Student: The target is an acylphosphatase from Burkholderiales: MNPGDKNEAIECRLVRLRGRVQGVGYRDACLHHARAKGITGWVRNRADGSVEAMLQGSRRELDAMCNWLRDGVPGAWVDALELTQVPPPFDRLDRFERLPSL

The starting nanobody is: QVQLQESGGGLVQAGGSLRLSCAASGTTVSTRSMGWYRQAPGKEREFVAAIYRDGGAEYADSVKGRFTISRDNAKNTVYLQMNSLKPEDTAVYYCAVNIFSVSSGSLNYYWGQGTQVTVSS

Predicted structure:
């Protein structure tokens, strides 16, 4: 409605994906999809077998990204996606990167 | 390591103005998103304003148009200019920064000690 008030609030979500999500190309798929959609943040493996990601973008963009994370990666099987909204202030990220595993 | 220190609170009459300051150390305000929260007695801490690295600002609806967040990079300080103050603005005001630590893998909120603002009717 108001182009000059383009304050599409940039949301920040921390997500944890559990299931068969490691060793199946999940992080690279996530990296390429996020970059293609203009989502910034990062993705990494965790020692407990989960994949963790920080996602920044508009609500609509992040809803679509989270839907894709649930069932869009060939060879993966996601049992759960746990989502935490990160309240402001948060540093806005300029790109999407793969981080070292923890 | 990261420390935030608020100042500038006090007692002011309704309709008046105050400017709060948040001096930062251990981090650089020009590269960070910084914000203000407030907590009135018996209530949960609530978001007031944020300023982002690109200079954009976000405000809670209850303060929009009356409060302005800004920063002075040379002084490593963030400000909250509060105009047209109302009794319902009475609260302890906290400066905040949220820092992601790559090495620990954790999201860390750092808060100041708070500064009391009291608006008398």
């Amino acid at each position: 409605m108001n182009p000059g008030d383009k304050n599409e609030a940039i949301e920040c979500r921390l997500v944890r994906l559990r299931g068969r999500v490691q060793g199946v190309g999940y992080r690279d798929a996530c990296l390429h999809h996020a970059r293609a959609k203009g989502i910034t943040g990062w993705v990494r493996n965790r020692a407990d077998g989960s994949v963790e990601a920080m996602l920044q973008g508009s609500r609509r963009e992040l809803d679509a990204m989270c839907n894709w994370l649930r069932d869009g990666v060939p060879g993966a099987w996601v049992d759960a996606l746990e989502l935490t909204q990160v309240p402001p202030p948060f540093d806005r990220l300029d790109r999407f990167e793969r981080l070292p595993s923890l | 390591q990261v420390q935030l220190q608020e100042s500038g609170g006090g007692l002011v009459q309704a309709g008046g103005s105050l400017r709060l300051s948040c001096a930062a150390s251990g981090t650089t305000v020009s590269t960070r998103s910084m914000g203000w929260y407030r907590q009135a007695p018996g209530k949960e801490r609530e978001f007031v304003a944020a300023i982002y690295r690109d200079g954009g600002a976000e405000y809670a609806d209850s303060v929009k148009g009356r409060f302005t967040i800004s920063r002075d990079n040379a002084k490593n300080t963030v400000y909250l200019q509060m105009n047209s103050l109302k009794p319902e603005d009475t609260a302890v005001y906290y400066c905040a920064v949220n820092i992601f630590s790559v090495s620990s893998g954790s999201l860390n909120y750092y808060w100041g000690q708070g500064t009391q603002v009291t608006v008398s009717s």

Tutor: All structures and effects described here come from predictions rather than measurements, and real binding may differ.

Student: Numbering each chain sequentially, what does Y52→Q in the binder's CDR2 do?

Tutor: It is expected to enhance affinity. The tyrosine rests against the target's R92, while glutamine only grazes it, so the contacts don't explain the gain. This mutant becomes the running best.

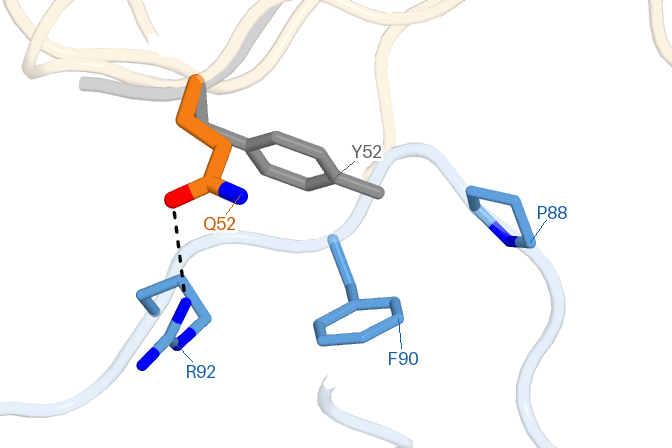
Y52→Q near target P88, F90 and R92, with the old side chain gray, the new one orange and target residues blue. Dashes in these pictures mark polar contacts in a single prediction; some don't hold up in repeat predictions, and the text doesn't count them.

Student: What about G35→Y in CDR1?

Tutor: That is expected to reduce affinity sharply. The glycine lies just within reach of the target's P89, and with tyrosine no reliable complex emerges. There may be little room for a side chain beside that proline.

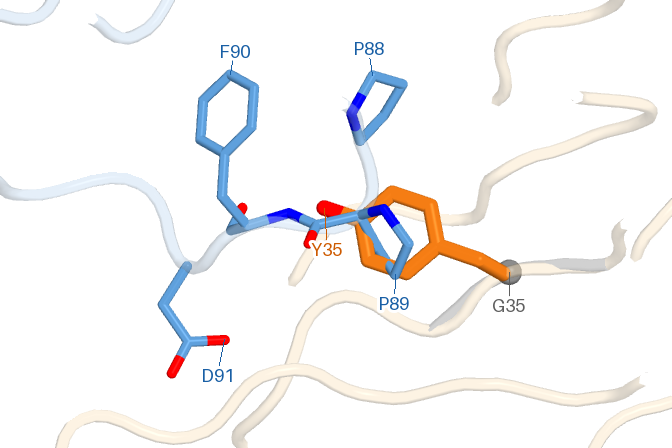
G35→Y laid onto the earlier pose, with target P88, P89, F90 and D91.

Student: And S106→E in CDR3?

Tutor: Predicted affinity stays about the same. Neither residue makes lasting contact with the target, so the added charge apparently finds no partner. Serine stays.

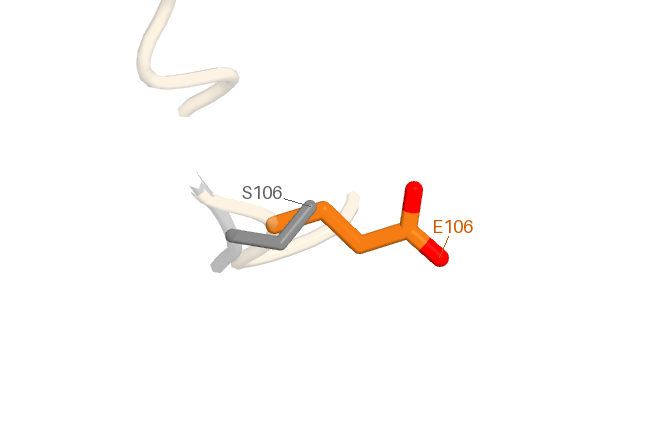
S106→E, with no target residue close enough to draw.

Student: How does Q52→Y/N98→R/V102→R fare?

Tutor: A large reduction in affinity is expected. In the running best, Q52 brushes the target's R92. In CDR3, N98 lightly touches the target's loop from V86 to D91, and V102 its R44 and L102. The mutant has no dependable pose, and these changes can't be separated here.

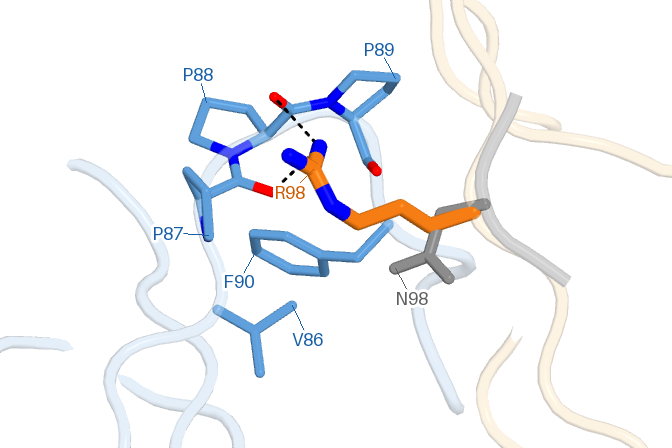
N98→R with target V86, P87, P88, P89 and F90.

Student: What happens with G35→S/V102→A/Y109→S?

Tutor: It is expected to reduce affinity greatly, and its placement is uncertain. G35 and V102 make only slight contact, but Y109 in CDR3 lies against the target's P87 and hydrogen-bonds to its backbone. Aromatic rings suit proline, so losing this one could matter, though the other changes may contribute.

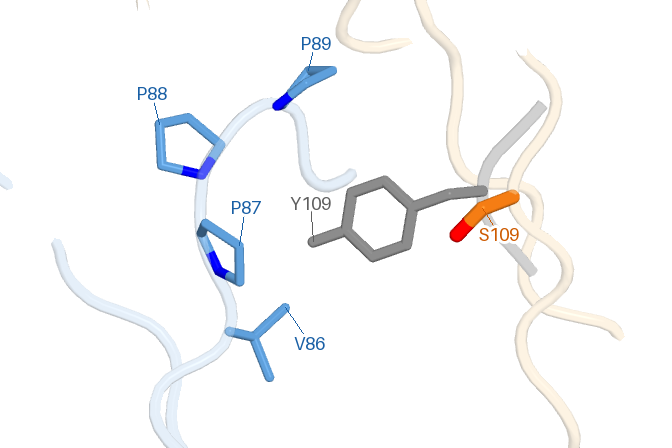
Y109→S laid onto the earlier pose, with target V86, P87, P88 and P89.

Student: And N98→R alone?

Tutor: By itself, it is expected to reduce affinity steeply. Asparagine sits close along the target's proline-rich loop, whereas arginine leaves no convincing complex. A long, charged side chain probably fits poorly there.

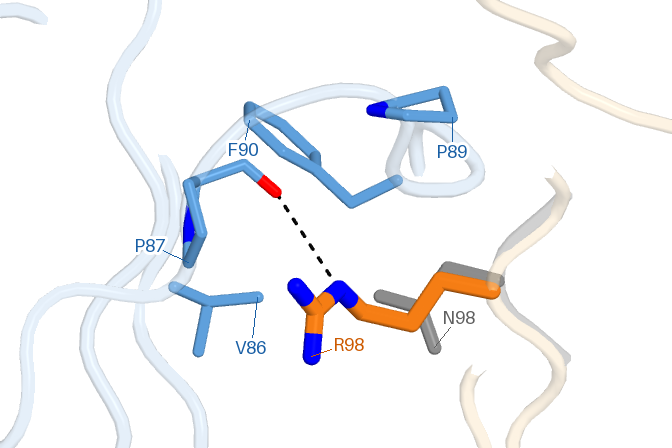
N98→R with target V86, P87, P89 and F90.

Student: What about N98→R/V102→R?

Tutor: Expected affinity falls far below the running best. Here there is a pose: R98 presses against the target's V86 and P87 and bonds to the P87 backbone, while R102 forms a salt bridge with the target's E97. But the binder's Y109 loses its hold on P87, suggesting that R98 displaces it.

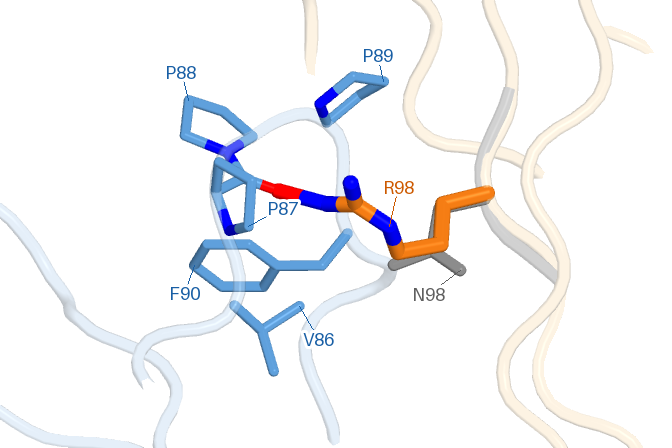
N98→R with target V86, P87, P88, P89 and F90.

Student: What does T31→L in CDR1 do?

Tutor: It is expected to leave affinity essentially unchanged. Both side chains merely skim the target's D91. A salt bridge appears between the binder's E58 and the target's R92 without evident benefit, and T31 stays.

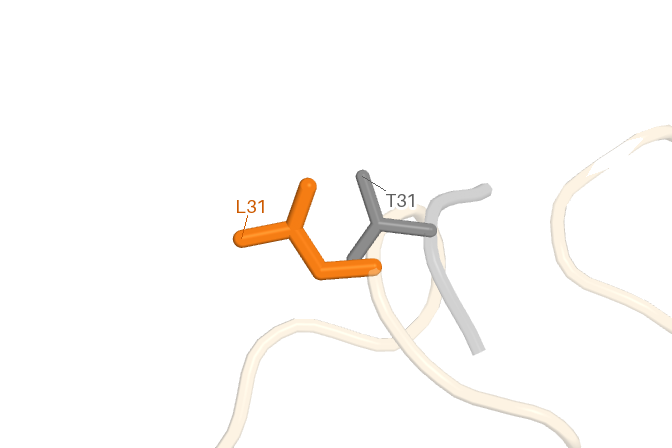
T31→L, with no target residue near enough to show.

Student: How about G35→W/N98→A/F100→I?

Tutor: This mutant is expected to reduce affinity severely, with no trustworthy pose. It adds bulk beside the target's P89, strips the amide from position 98, and removes the CDR3 ring that sits on the target's W42 and M54. Any of these could be responsible.

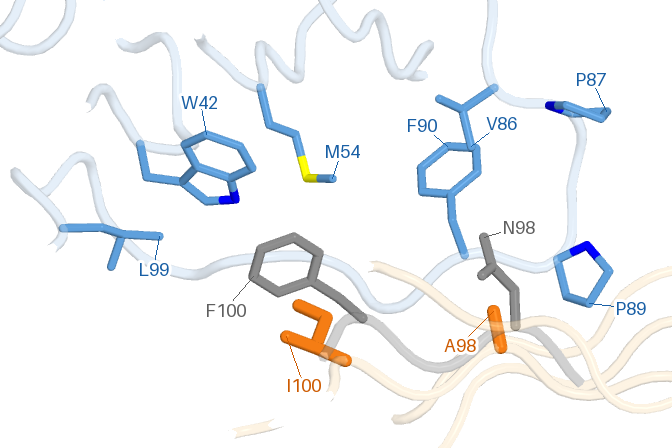
F100→I/N98→A laid onto the earlier pose, with target W42, M54, V86, P87, P89, F90 and L99.

Student: And S33→A/G105→T?

Tutor: The pair is expected to enhance affinity. In CDR1, alanine gives up serine's hydrogen bond to the target's F90 backbone, but still nestles against P89 and F90 and keeps the backbone bond to D91. In CDR3, where glycine scarcely made contact, threonine hydrogen-bonds to the target's R44, R46 and E52 and leans on L14 and E52.

The binder's Q52 also gains bonds to the target's F90 and R92 backbones, and F100 reaches the target's L14. A hydroxyl, which both donates and accepts hydrogen bonds, plausibly suits the mixed charges near position 105, but neither change is isolated. Both enter the running best.

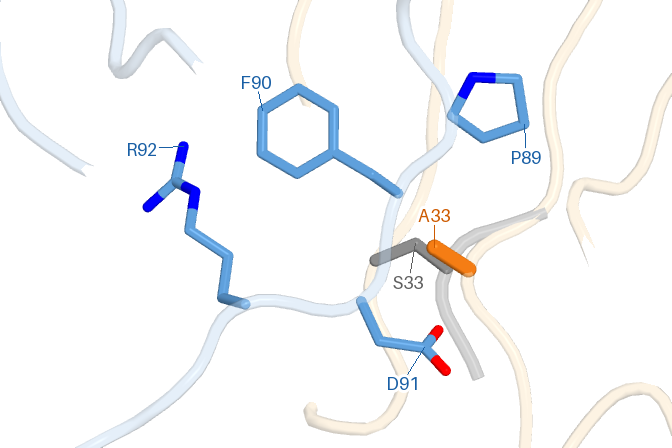
S33→A with target P89, F90, D91 and R92.

Student: What follows from A33→T?

Tutor: It is expected to reduce affinity. Threonine keeps alanine's contacts and adds hydrogen bonds to the target's D91 and F90 backbone, while the binder's A96 and N98 engage P89. However, the binder's Q52 loses its bond to F90. Perhaps a hydroxyl at 33 competes with Q52 for that backbone, which would also fit the bond appearing once serine is gone.

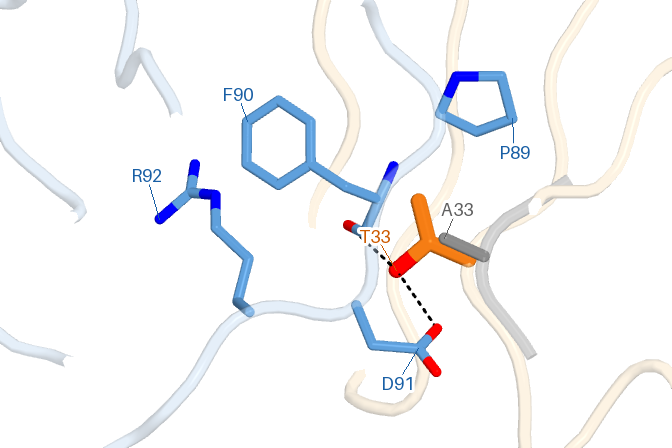
A33→T with target P89, F90, D91 and R92.

Student: What about R53→K/T105→S/L107→N?

Tutor: Together they are expected to enhance affinity. Lysine in CDR2 drops arginine's salt bridge with the target's D91. Serine keeps the bonds to the target's R44, R46 and E52 without threonine's packing, and asparagine in CDR3 stays on the target's V86 but leaves L14.

Meanwhile, the binder's A96 settles against the target's P89, and N98 bonds to that proline's backbone. Smaller side chains may let CDR3 seat better, though no single change can be credited. This is now the running best.

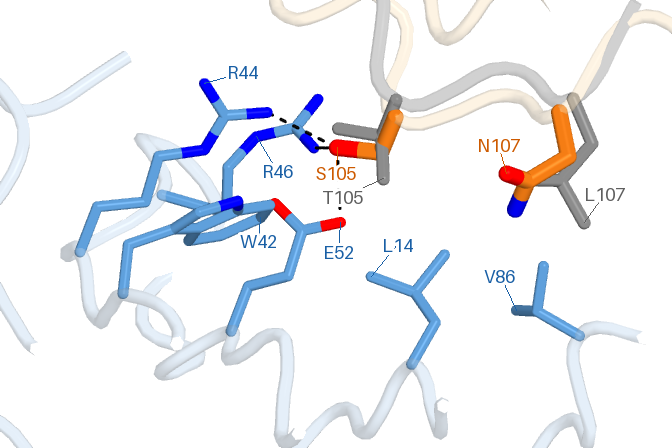
T105→S/L107→N with target L14, W42, R44, R46, E52 and V86.

Student: How does R32→K/V97→I/F100→L do?

Tutor: It is expected to reduce affinity substantially. In CDR1, lysine loses arginine's salt bridge with the target's D91, while position 97 stays marginal to P89. Leucine keeps the target's M54 but not W42, and N98 loses its bond to P89. New contacts from the binder's A50 to P89 and S103 to R46 apparently don't compensate, so similar residues need not be interchangeable.

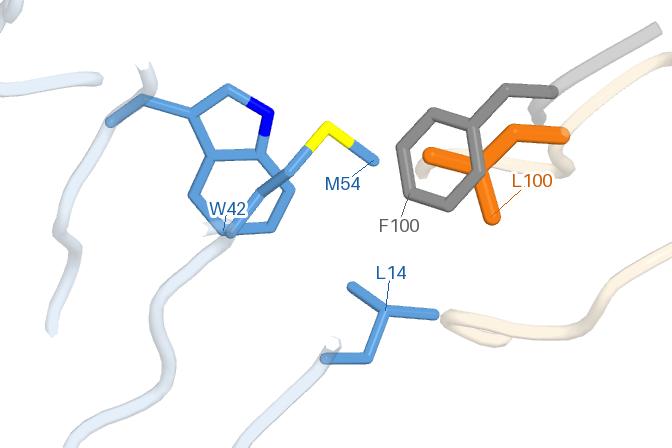
F100→L with target L14, W42 and M54.

Student: And A96→G/S105→D/N107→G?

Tutor: A large drop in affinity is expected. The glycines give up packing on the target's P89 and V86, and may loosen CDR3. Aspartate forms a salt bridge with the target's R46, but loses serine's bonds to R44 and E52, whose negative charge could repel it. The binder's S104 gains a backbone bond to R44, while N98 loses its bond to P89.

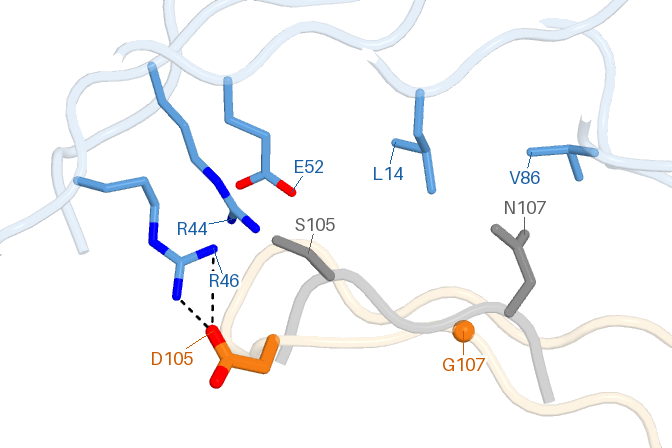
S105→D/N107→G with target L14, R44, R46, E52 and V86.

Student: What does N98→T do?

Tutor: It is expected to reduce affinity markedly. Both residues hydrogen-bond to the target's P89 backbone, so the contacts leave the loss unexplained. Asparagine's particular shape may matter.

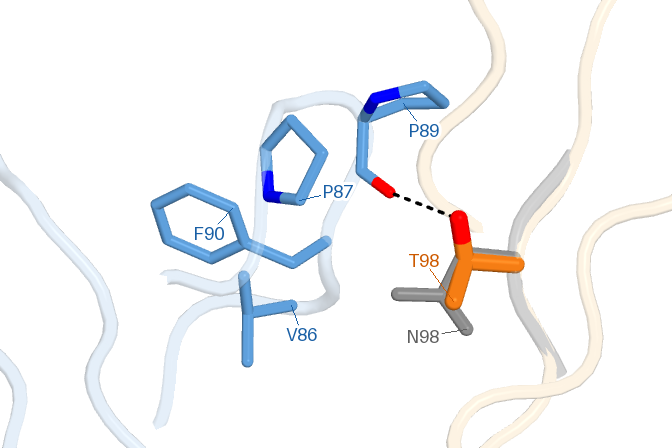
N98→T with target V86, P87, P89 and F90.

Student: How about N98→V/N107→F?

Tutor: This is expected to reduce affinity. Valine trades the bond to the target's P89 for nonpolar contact, phenylalanine spreads from the target's V86 onto L14 and M54, and the binder's A50 meets P89. Yet Y109 loses its bond to the target's P87. The extra packing seems not to repay the lost backbone bonds.

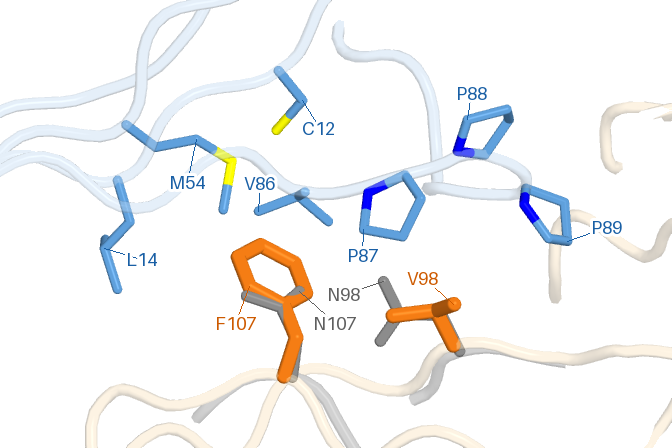
N107→F/N98→V with target C12, L14, M54, V86, P87, P88 and P89.

Student: And R32→I/N98→Y/Y109→S?

Tutor: It is expected to reduce affinity heavily, and no credible pose remains. It replaces the side chains that hold the target's D91, P89 and P87, so their separate costs are unknown.

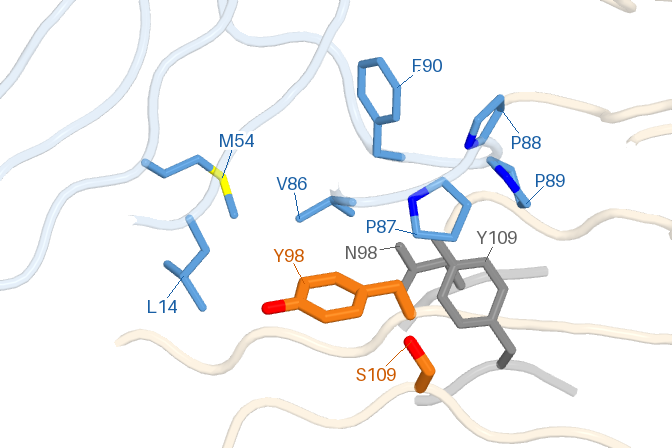
N98→Y/Y109→S with target L14, M54, V86, P87, P88, P89 and F90.

Student: Which design is best overall?

Tutor: The one carrying S33→A/Y52→Q/R53→K/G105→S/L107→N, with a confidently modelled interface and an expected affinity far above the start: QVQLQESGGGLVQAGGSLRLSCAASGTTVSTRAMGWYRQAPGKEREFVAAIQKDGGAEYADSVKGRFTISRDNAKNTVYLQMNSLKPEDTAVYYCAVNIFSVSSSSNNYYWGQGTQVTVSS

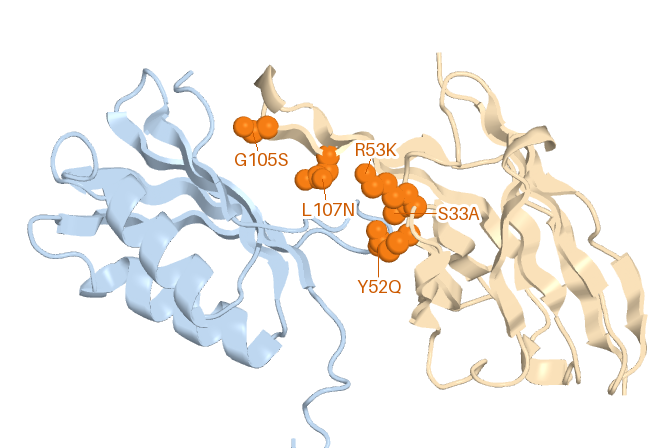
The final complex, target pale blue and binder pale orange, with side chains that differ from the start as orange spheres.

Student: What does this target want from a binder?

Tutor: The predictions favor a close fit around its loop from V86 to R92. The binder's Y109 and framework Y37 and F47 lay rings against the prolines, while small A33 and A96 meet P89. Y37, Q52, N98 and Y109 hydrogen-bond to the loop's backbone, N107 covers V86, and R32 pairs with D91.

On the target's strands, they favor an aromatic residue at binder position 100 against W42 and M54, and a small hydroxyl side chain at 105 among R44, R46 and E52.

They disfavor bulk at 35, threonine at 33, and replacing N98, whether with arginine or threonine. Mutants that lose R32, F100 or Y109 also fare poorly, though always alongside other changes. Added contacts tend not to help when existing bonds to the loop's backbone are lost.